# Designing an antibody Fv against HK97-gp10

The target was bacteriophage HK97-gp10, a tail component.

Target sequence: MTDCAKVFETALAAGNAALEAAKPTPMTVVGGGERYFVSEGACGFAWVAFKGNTKFGRWAKKVGVARAAYPTGMQYWVSQGGQSVDRKEAFARAFAAVLNSNGIEAYANYRMD

Starting Fv, numbered sequentially along each chain: VH: QVQLVQSGAEVKKPGSSVKVSCKASGGTFKKYDISWVRQAPGQGLEWMGWIFVFDGMTNYAQKFQGRVIITADESSNTAYMELNSLKSEDTAVYYCAKWEAVDDDDDPSDVSEIREIWGQGTMVTVSS VL: DIVLTQTPLSLPVSLGDQASISCRSSQSLLESFGVNVLHWYLQKPGQSPKLLIYKASDRASGVPDRFSGSGSGTDFTLKISRVEAEDLGVYFCSQSLDFPSITFGAGTKLELK

Folding the sequences together gives this model.
């Protein structure tokens, strides 16, 4: 029997490890005739989507670690990794992988800002 | 049942700011997420942004990024939307709204109802 | 940004007519679990919007069965089988693919000719 809190903590740990190991694609931004190097790459968001009508989904909603999507589903939004979409995506993919390995269907998503 | 009651109409000059309040009742405010949507006279709806009260996380539409600040005060169960550097095109009705799935953790059934809760709207007029 | 294009922008009718309103999205509104996150609203003069249809085809509580929604991916349709006076107003589609970010169509005014 999977302990929902234990699975969540394992997913957090995997997410943080992947975030720390990530190597964002650097970018150069040109403004006002100057070149600026952005080592952390593009800004953006990432989240992990999973179903709300499962044991894990109901647990996550009850304890408040994830937010309801509209009209259905649950989302864990990645607050870690500053503004780097590459780091946030790495977190989300590793987090989702732990959920999936525990029989919880989950998808990592991201969007550039 | 959740209810959202907004502050009254305001008349503002260009360049000023407005702060609209949205008082919530009928649930646990800490768990609320609240959106702000506006509608100019005779025009469509524009989502402005959103707040999750629990951790204060916000999301803003790109059009309003840098001009809008959404906050929540747990002591008064009230969310606020502040729009800065007002222009005449900001004349609109401003709504707070909550998208809600009606179910209960104690109910073994799936989600049985989807609904939206809208405040009554706050007219903000920007004129010289 | 996801753009929703409604047609027509104005729809003159007689009471008892069938009405059809189109909403086209700039990108697919199928989310990870196969749900179309496209919704329809009616706004009557002086009132806030009221949900009619969610998930492309599901009627909200209290909505008469003369309202039906269809479509998937990028193309969606709202139909009213027999227009009544209470159905007059402005109809909006909206999408919630990356909730809490939401966009709305420009609206279709259903009015007596």
């Amino acid at each position: 029997m999977t302990d929902c809190a234990k699975v969540f903590e394992t997913a957090l740990a995997a997410g943080n490890a992947a975030l720390e190991a990530a190597k964002p694609t650097p970018m150069t931004v040109v403004g006002g005739g100057e070149r600026y190097f952005v080592s952390e790459g593009a800004c953006g968001f990432a989240w992990v989507a999973f179903k709300g009508n499962t044991k894990f989904g109901r647990w996550a909603k009850k304890v408040g670690v994830a937010r309801a999507a509209y009209p259905t589903g649950m989302q864990y939004w990645v607050s870690q990794g500053g503004q780097s979409v590459d780091r946030k995506e790495a977190f989300a993919r590793a987090f989702a992988a732990v959920l999936n390995s525990n029989g919880i269907e989950a998808y990592a998503n991201y969007r550039m800002d | 049942q959740v209810q959202l009651v907004q502050s009254g109409a305001e008349v503002k000059k260009p360049g000023s700011s407005v702060k609209v309040s949205c008082k919530a009742s009928g649930g646990t405010f800490k768990k609320y997420d609240i959106s702000w949507v506006r509608q100019a006279p005779g025009q469509g709806l524009e989502w402005m942004g959103w707040i999750f009260v629990f951790d204060g996380m916000t999301n803003y539409a790109q059009k309003f990024q840098g001009r809008v600040i959404i906050t929540a005060d747990e002591s008064s169960n009230t969310a606020y939307m502040e729009l800065n550097s007002l222009k005449s095109e900001d004349t609109a009705v401003y709504y707070c709204a909550k998208w809600e799935a009606v179910d209960d953790d104690d109910d073994p059934s799936d989600v049985s109802e989807i609904r939206e809760i809208w405040g009554q709207g706050t007219m903000v007029t920007v004129s010289s | 940004d996801i753009v929703l294009t409604q047609t027509p922008l104005s729809l003159p009718v007689s009471l008892g007519d069938q009405a059809s309103i189109s909403c086209r999205s700039s990108q697919s509104l199928l989310e990870s679990f196969g749900v179309n996150v496209l919704h329809w609203y009616l706004q009557k003069p002086g009132q806030s919007p009221k949900l009619l249809i969610y998930k492309a085809s599901d009627r909200a509580s209290g909505v008469p069965d003369r309202f039906s929604g269809s479509g998937s991916g990028t193309d969606f349709t709202l139909k009213i089988s027999r227009v009544e006076a209470e159905d007059l107003g402005v109809y909006f589609c909206s999408q919630s693919l990356d909730f809490p970010s939401i966009t709305f169509g420009a609206g279709t005014k259903l009015e007596l000719k």

All structures and binding outcomes here were predicted by computation, and none was measured.

## Round 1: CDR-L3

When VL S96L was modeled, the complex was greatly destabilized, and the parent was kept. VL Ser96 had hydrogen-bonded to the backbone of target Tyr70. Leucine cannot make that bond and may have crowded the site, though the variant gave no reliable structure to inspect.

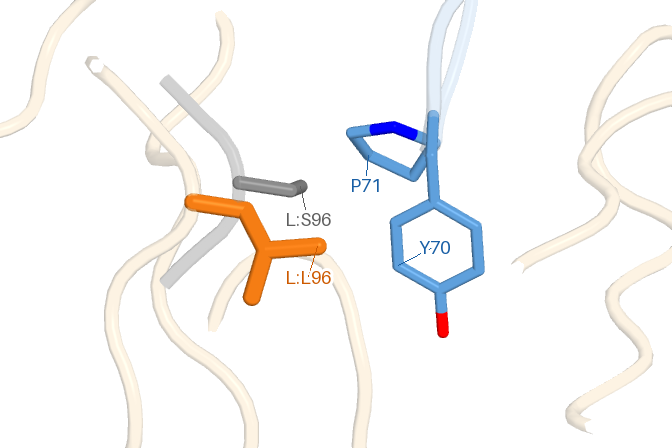
VL S96L near target Tyr70 and Pro71, with the old side chain gray, the new one orange and target residues blue. Only one of the repeated predictions is pictured each time, with dashes for its possible hydrogen bonds; the description keeps to bonds found in a majority of the models.

## Round 2: CDR-L1 and CDR-L3

With VL E31N+D98N, the complex was predicted to form more readily, and this became the parent. VL position 31 made no lasting contact before or after. VL position 98 traded a salt bridge with target Arg111 for a glancing contact with Trp47. Meanwhile, VH Asp105 gained packing against target Arg58, and VL Pro100 against target Trp77. The bridge was evidently dispensable, but neither replacement could be credited alone.

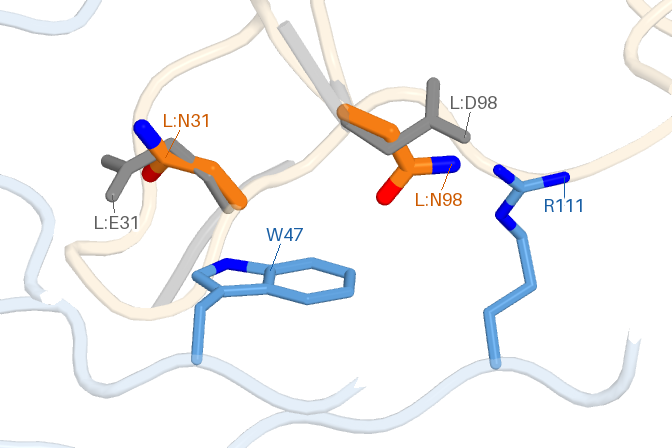
VL E31N+D98N, shown with target Trp47 and Arg111.

## Round 3: CDR-H3

The VH D105E variant's estimated affinity was close to the parent's, so the parent stayed. The longer glutamate lost the aspartate's packing against target Arg58, suggesting that this contact mattered little.

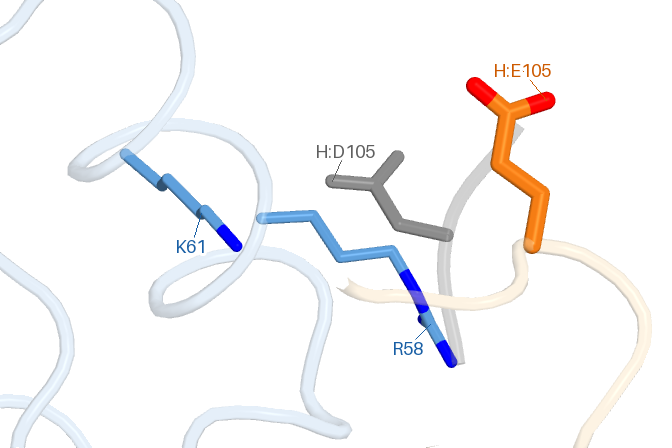
VH D105E, shown with target Arg58 and Lys61.

## Round 4: CDR-H3 and CDR-L3

Modeling VH W99L+E100M+V102A with VL F99A strongly destabilized the complex, which had no dependable pose. In the parent, VH Trp99 and VL Phe99 both lay against target Tyr70, while VH Glu100 and Val102 only grazed target Tyr70 and Pro71, respectively. Removing both aromatic rings was the likeliest cause, and the parent was retained.

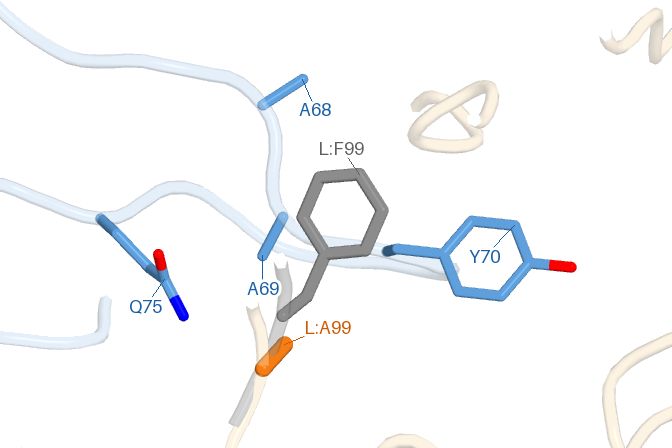
VL F99A beside target Ala69, Tyr70 and Gln75.

## Round 5: CDR-H3 and CDR-L1

With VH D105E+D110S+I114V and VL F33D, the complex was expected to form less readily, so the parent stood. VL Phe33 had rested on target Ala49, Phe50, Lys51, Glu105 and Tyr107. In a shifted pose, the aspartate instead hydrogen-bonded to target Thr72 and nearby backbone, while VH position 114 lost target Pro71. The new polar bonds apparently could not make up for the lost packing.

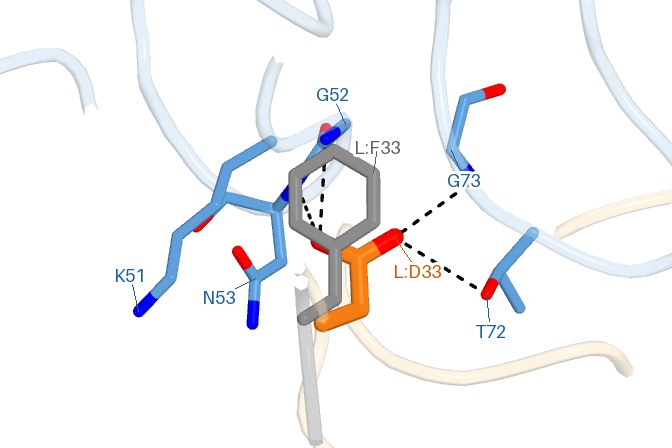
VL F33D near target Gly52, Asn53, Thr72 and Gly73, with the old binder laid onto the new pose.

## Round 6: CDR-H2, CDR-H3, CDR-L1 and CDR-L3

Estimated affinity for VH M57I+D110A with VL F33Y+N98L was far below that of the parent, which was kept. VH Met57 had packed against target Trp77, and VL Phe33 against the patch around target Phe50. Either could have been disturbed, but without a trustworthy pose the cause remained open.

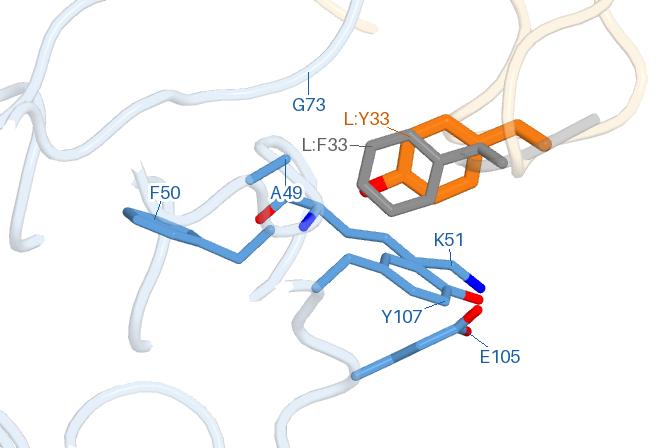
VL F33Y beside target Ala49, Phe50, Lys51 and Tyr107.

## Round 7: CDR-H3, CDR-L1 and CDR-L3

When VH V102I+D105E and VL F33Y+S96G were modeled together, the complex was destabilized, and the parent stayed. The binder shifted, and VL Tyr33 left the phenylalanine's patch for target Thr72. VL Gly96, lacking a hydroxyl, lost the hydrogen bond to target Tyr70. New contacts, including a salt bridge from VH Asp33 to target Arg67, seemingly did not compensate.

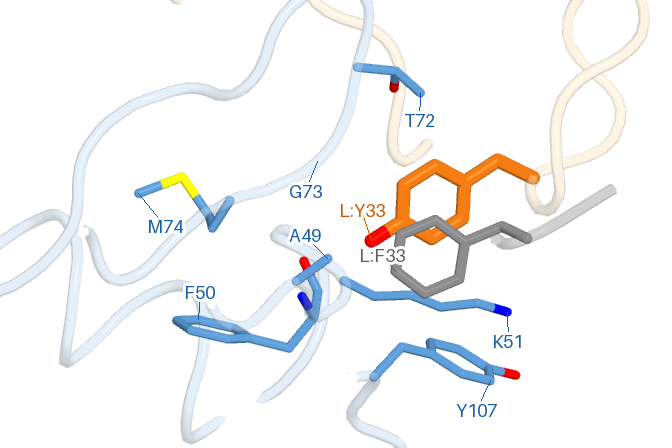
VL F33Y, shown with target Phe50, Lys51, Thr72 and Tyr107.

## Round 8: CDR-L3

VL F99M was predicted to make the complex form less readily and was dropped. The methionine still packed against target Tyr70, but lost the contact with Ala69 and the backbone hydrogen bond to Gln75. A flat, rigid ring probably suited this surface better than a flexible chain.

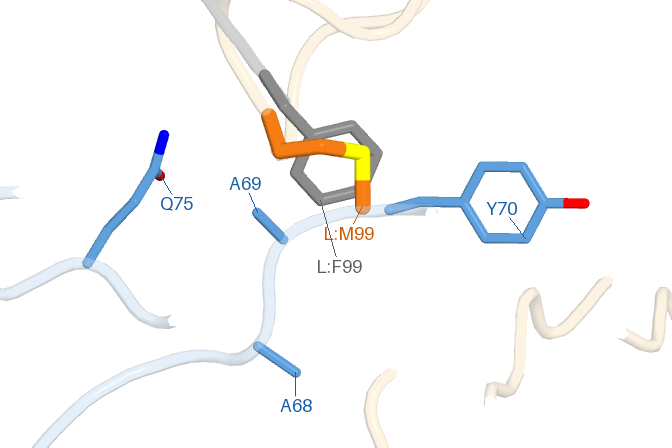
VL F99M near target Ala69, Tyr70 and Gln75.

## Round 9: CDR-L1 and CDR-L3

The VL S32M+F99M variant had lower estimated affinity than the parent, which remained. VL Met32 added target Ala49 to the serine's contact with Tyr107, and this time VL Met99 kept the phenylalanine's contacts. The contacts therefore did not explain the decline, though it fitted a preference for the ring itself.

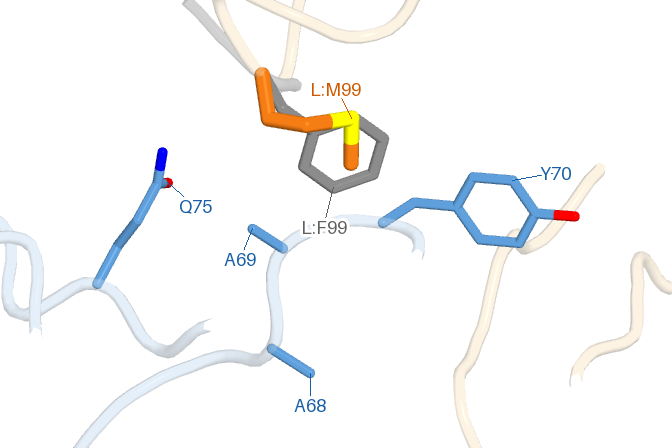
VL F99M, shown with target Ala68, Ala69, Tyr70 and Gln75.

## Round 10: CDR-H2, CDR-H3 and CDR-L3

In the model, VH D55S+D103G with VL S96G+F99D destabilized the complex, leaving the parent in place. VH position 55 lost its salt bridge to target Arg67, although VL Asp99 and VH Asp33 each formed one. VL positions 96 and 99 both let go of target Tyr70, and charge pairing appeared a poor substitute for that grip.

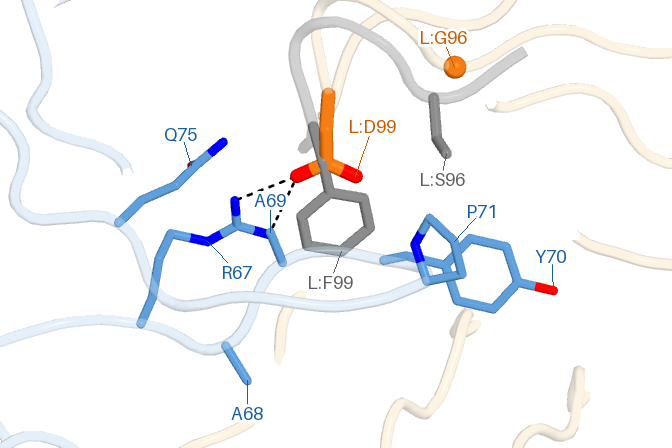
VL S96G+F99D near target Arg67, Tyr70 and Gln75.

## Round 11: CDR-L1

With VL S32N, the complex was expected to form more readily, and the variant became the parent. The asparagine kept the packing against target Tyr107 and added a hydrogen bond to Asn109. Its amide, reaching farther than serine's hydroxyl, probably accounted for the gain.

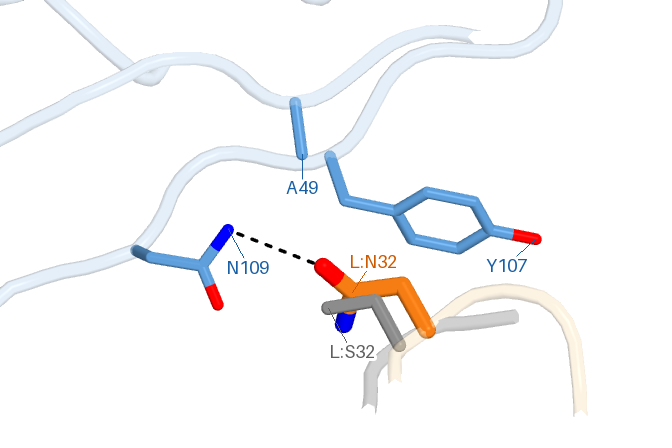
VL S32N beside target Tyr107 and Asn109.

## Round 12: CDR-H2 and CDR-L1

Affinity for VH M57D with VL N32K was estimated to be far lower than the parent's, and the pair was discarded. VH position 57 gave up packing on target Trp77 and took over the Arg67 salt bridge from VH Asp55. VL Lys32 made a backbone hydrogen bond with target Tyr107 but lost the bond to Asn109. Either exchange could have been costly.

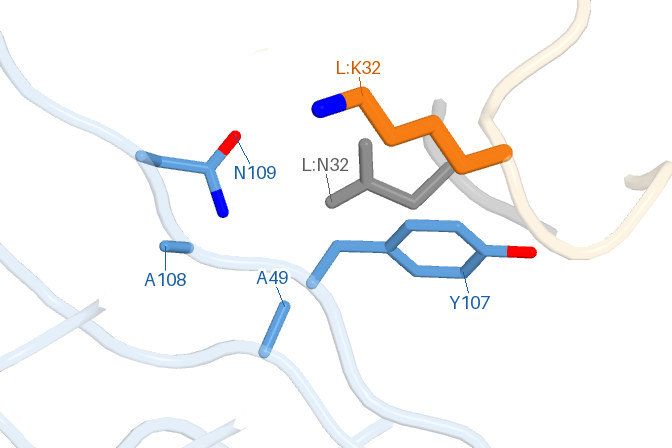
VL N32K near target Tyr107, Ala108 and Asn109.

## Round 13: CDR-H3 and CDR-L1

When VH S112D+I114T and VL N32Y+F33W were modeled, the complex was destabilized, so the parent was kept. VL Tyr32 preserved the bond to target Asn109, but the bulkier VL Trp33 lost target Glu105 and Tyr107 while reaching Gly73. The more polar VH Thr114 lost target Pro71. Poorer packing at either site was a plausible cause.

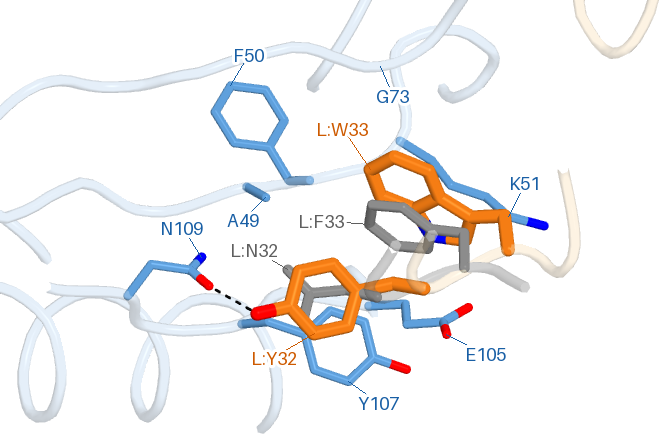
VL N32Y+F33W, shown with target Phe50, Lys51, Tyr107 and Asn109.

## Round 14: CDR-H2, CDR-H3 and CDR-L1

With VH W50M+N59Q+I114V and VL V37I, the complex was predicted to form more readily, and this became the parent. VH Asn59 had only brushed the target, whereas the longer glutamine packed against Phe45 and Trp77 and hydrogen-bonded to Arg111. VH Val114 and VL Ile37 kept their contacts with target Pro71, now joined by VL Tyr54, while VH position 50 lost target Arg67. The glutamine was a plausible contributor but was not tested alone.

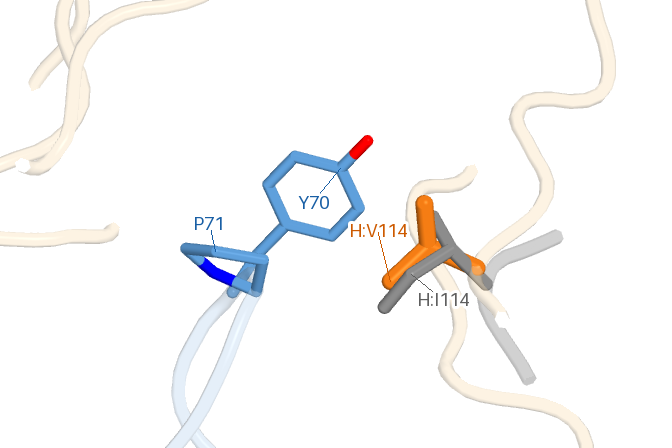
VH I114V beside target Tyr70 and Pro71.

## Round 15: CDR-L1

The VL N32S+F33Y variant's estimated affinity fell far below that of the parent, which stayed. VL Ser32 lost the bond to target Asn109, reversing round 11. VL Tyr33 gained a hydrogen bond to the backbone of target Lys51 but lost Ala49. Both replacements may have contributed.

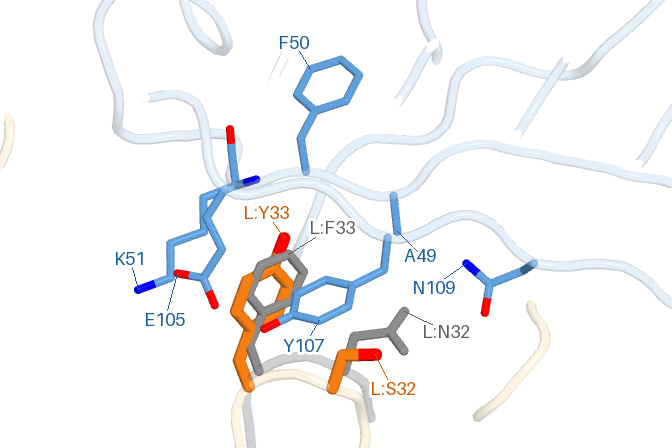
VL N32S+F33Y near target Ala49, Lys51, Tyr107 and Asn109.

## Round 16: CDR-L2

When VL K55F was modeled, the complex was severely destabilized, and the parent was retained. The phenylalanine kept the lysine's contact with target Pro71 and added Thr72, so the contacts did not explain the result. Lysine's charge or flexibility may have mattered.

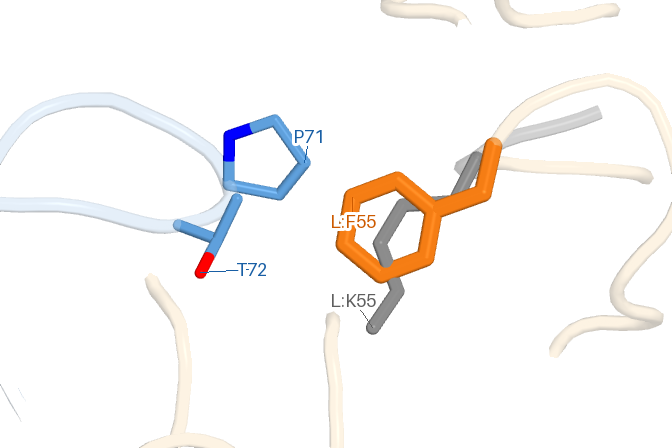
VL K55F beside target Pro71 and Thr72.

## The final design

The best design came from round 14 and combined VH W50M+N59Q+I114V with VL E31N+S32N+V37I+D98N. It was predicted to bind far better than the start, with a confidently modeled interface.

Final sequence: VH: QVQLVQSGAEVKKPGSSVKVSCKASGGTFKKYDISWVRQAPGQGLEWMGMIFVFDGMTQYAQKFQGRVIITADESSNTAYMELNSLKSEDTAVYYCAKWEAVDDDDDPSDVSEVREIWGQGTMVTVSS VL: DIVLTQTPLSLPVSLGDQASISCRSSQSLLNNFGVNILHWYLQKPGQSPKLLIYKASDRASGVPDRFSGSGSGTDFTLKISRVEAEDLGVYFCSQSLNFPSITFGAGTKLELK

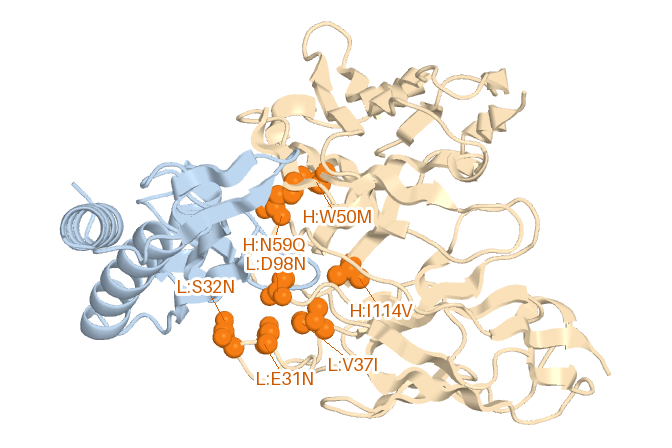
The whole final complex, with the target pale blue, the binder pale orange and side chains that differ from the start as orange spheres.

## What this target wants

The predictions favored a close enclosure of the target's Tyr70–Pro71 loop. This used aromatic rings at VH Trp99 and VL Phe99, aliphatic packing from VH Val114 and VL Ile37, and hydrogen bonds from VH Glu116 and the small VL Ser96. VL His39, Tyr54 and Lys55 completed the contacts around target Pro71.

On the target's strands, the models favored phenylalanine at VL 33, against Ala49, Phe50 and Tyr107, and an amide at VL 32 to reach Asn109. The best design also placed VH Gln59 against target Phe45, Trp77 and Arg111, and met target Arg67 with VH Phe52, Asp55 and Met57.

The predictions argued against leucine at VL 96, methionine at VL 99 and phenylalanine at VL 55. Every variant that replaced VL Phe33 also fared worse, though always alongside other replacements. Trading established packing for new salt bridges was likewise disfavored.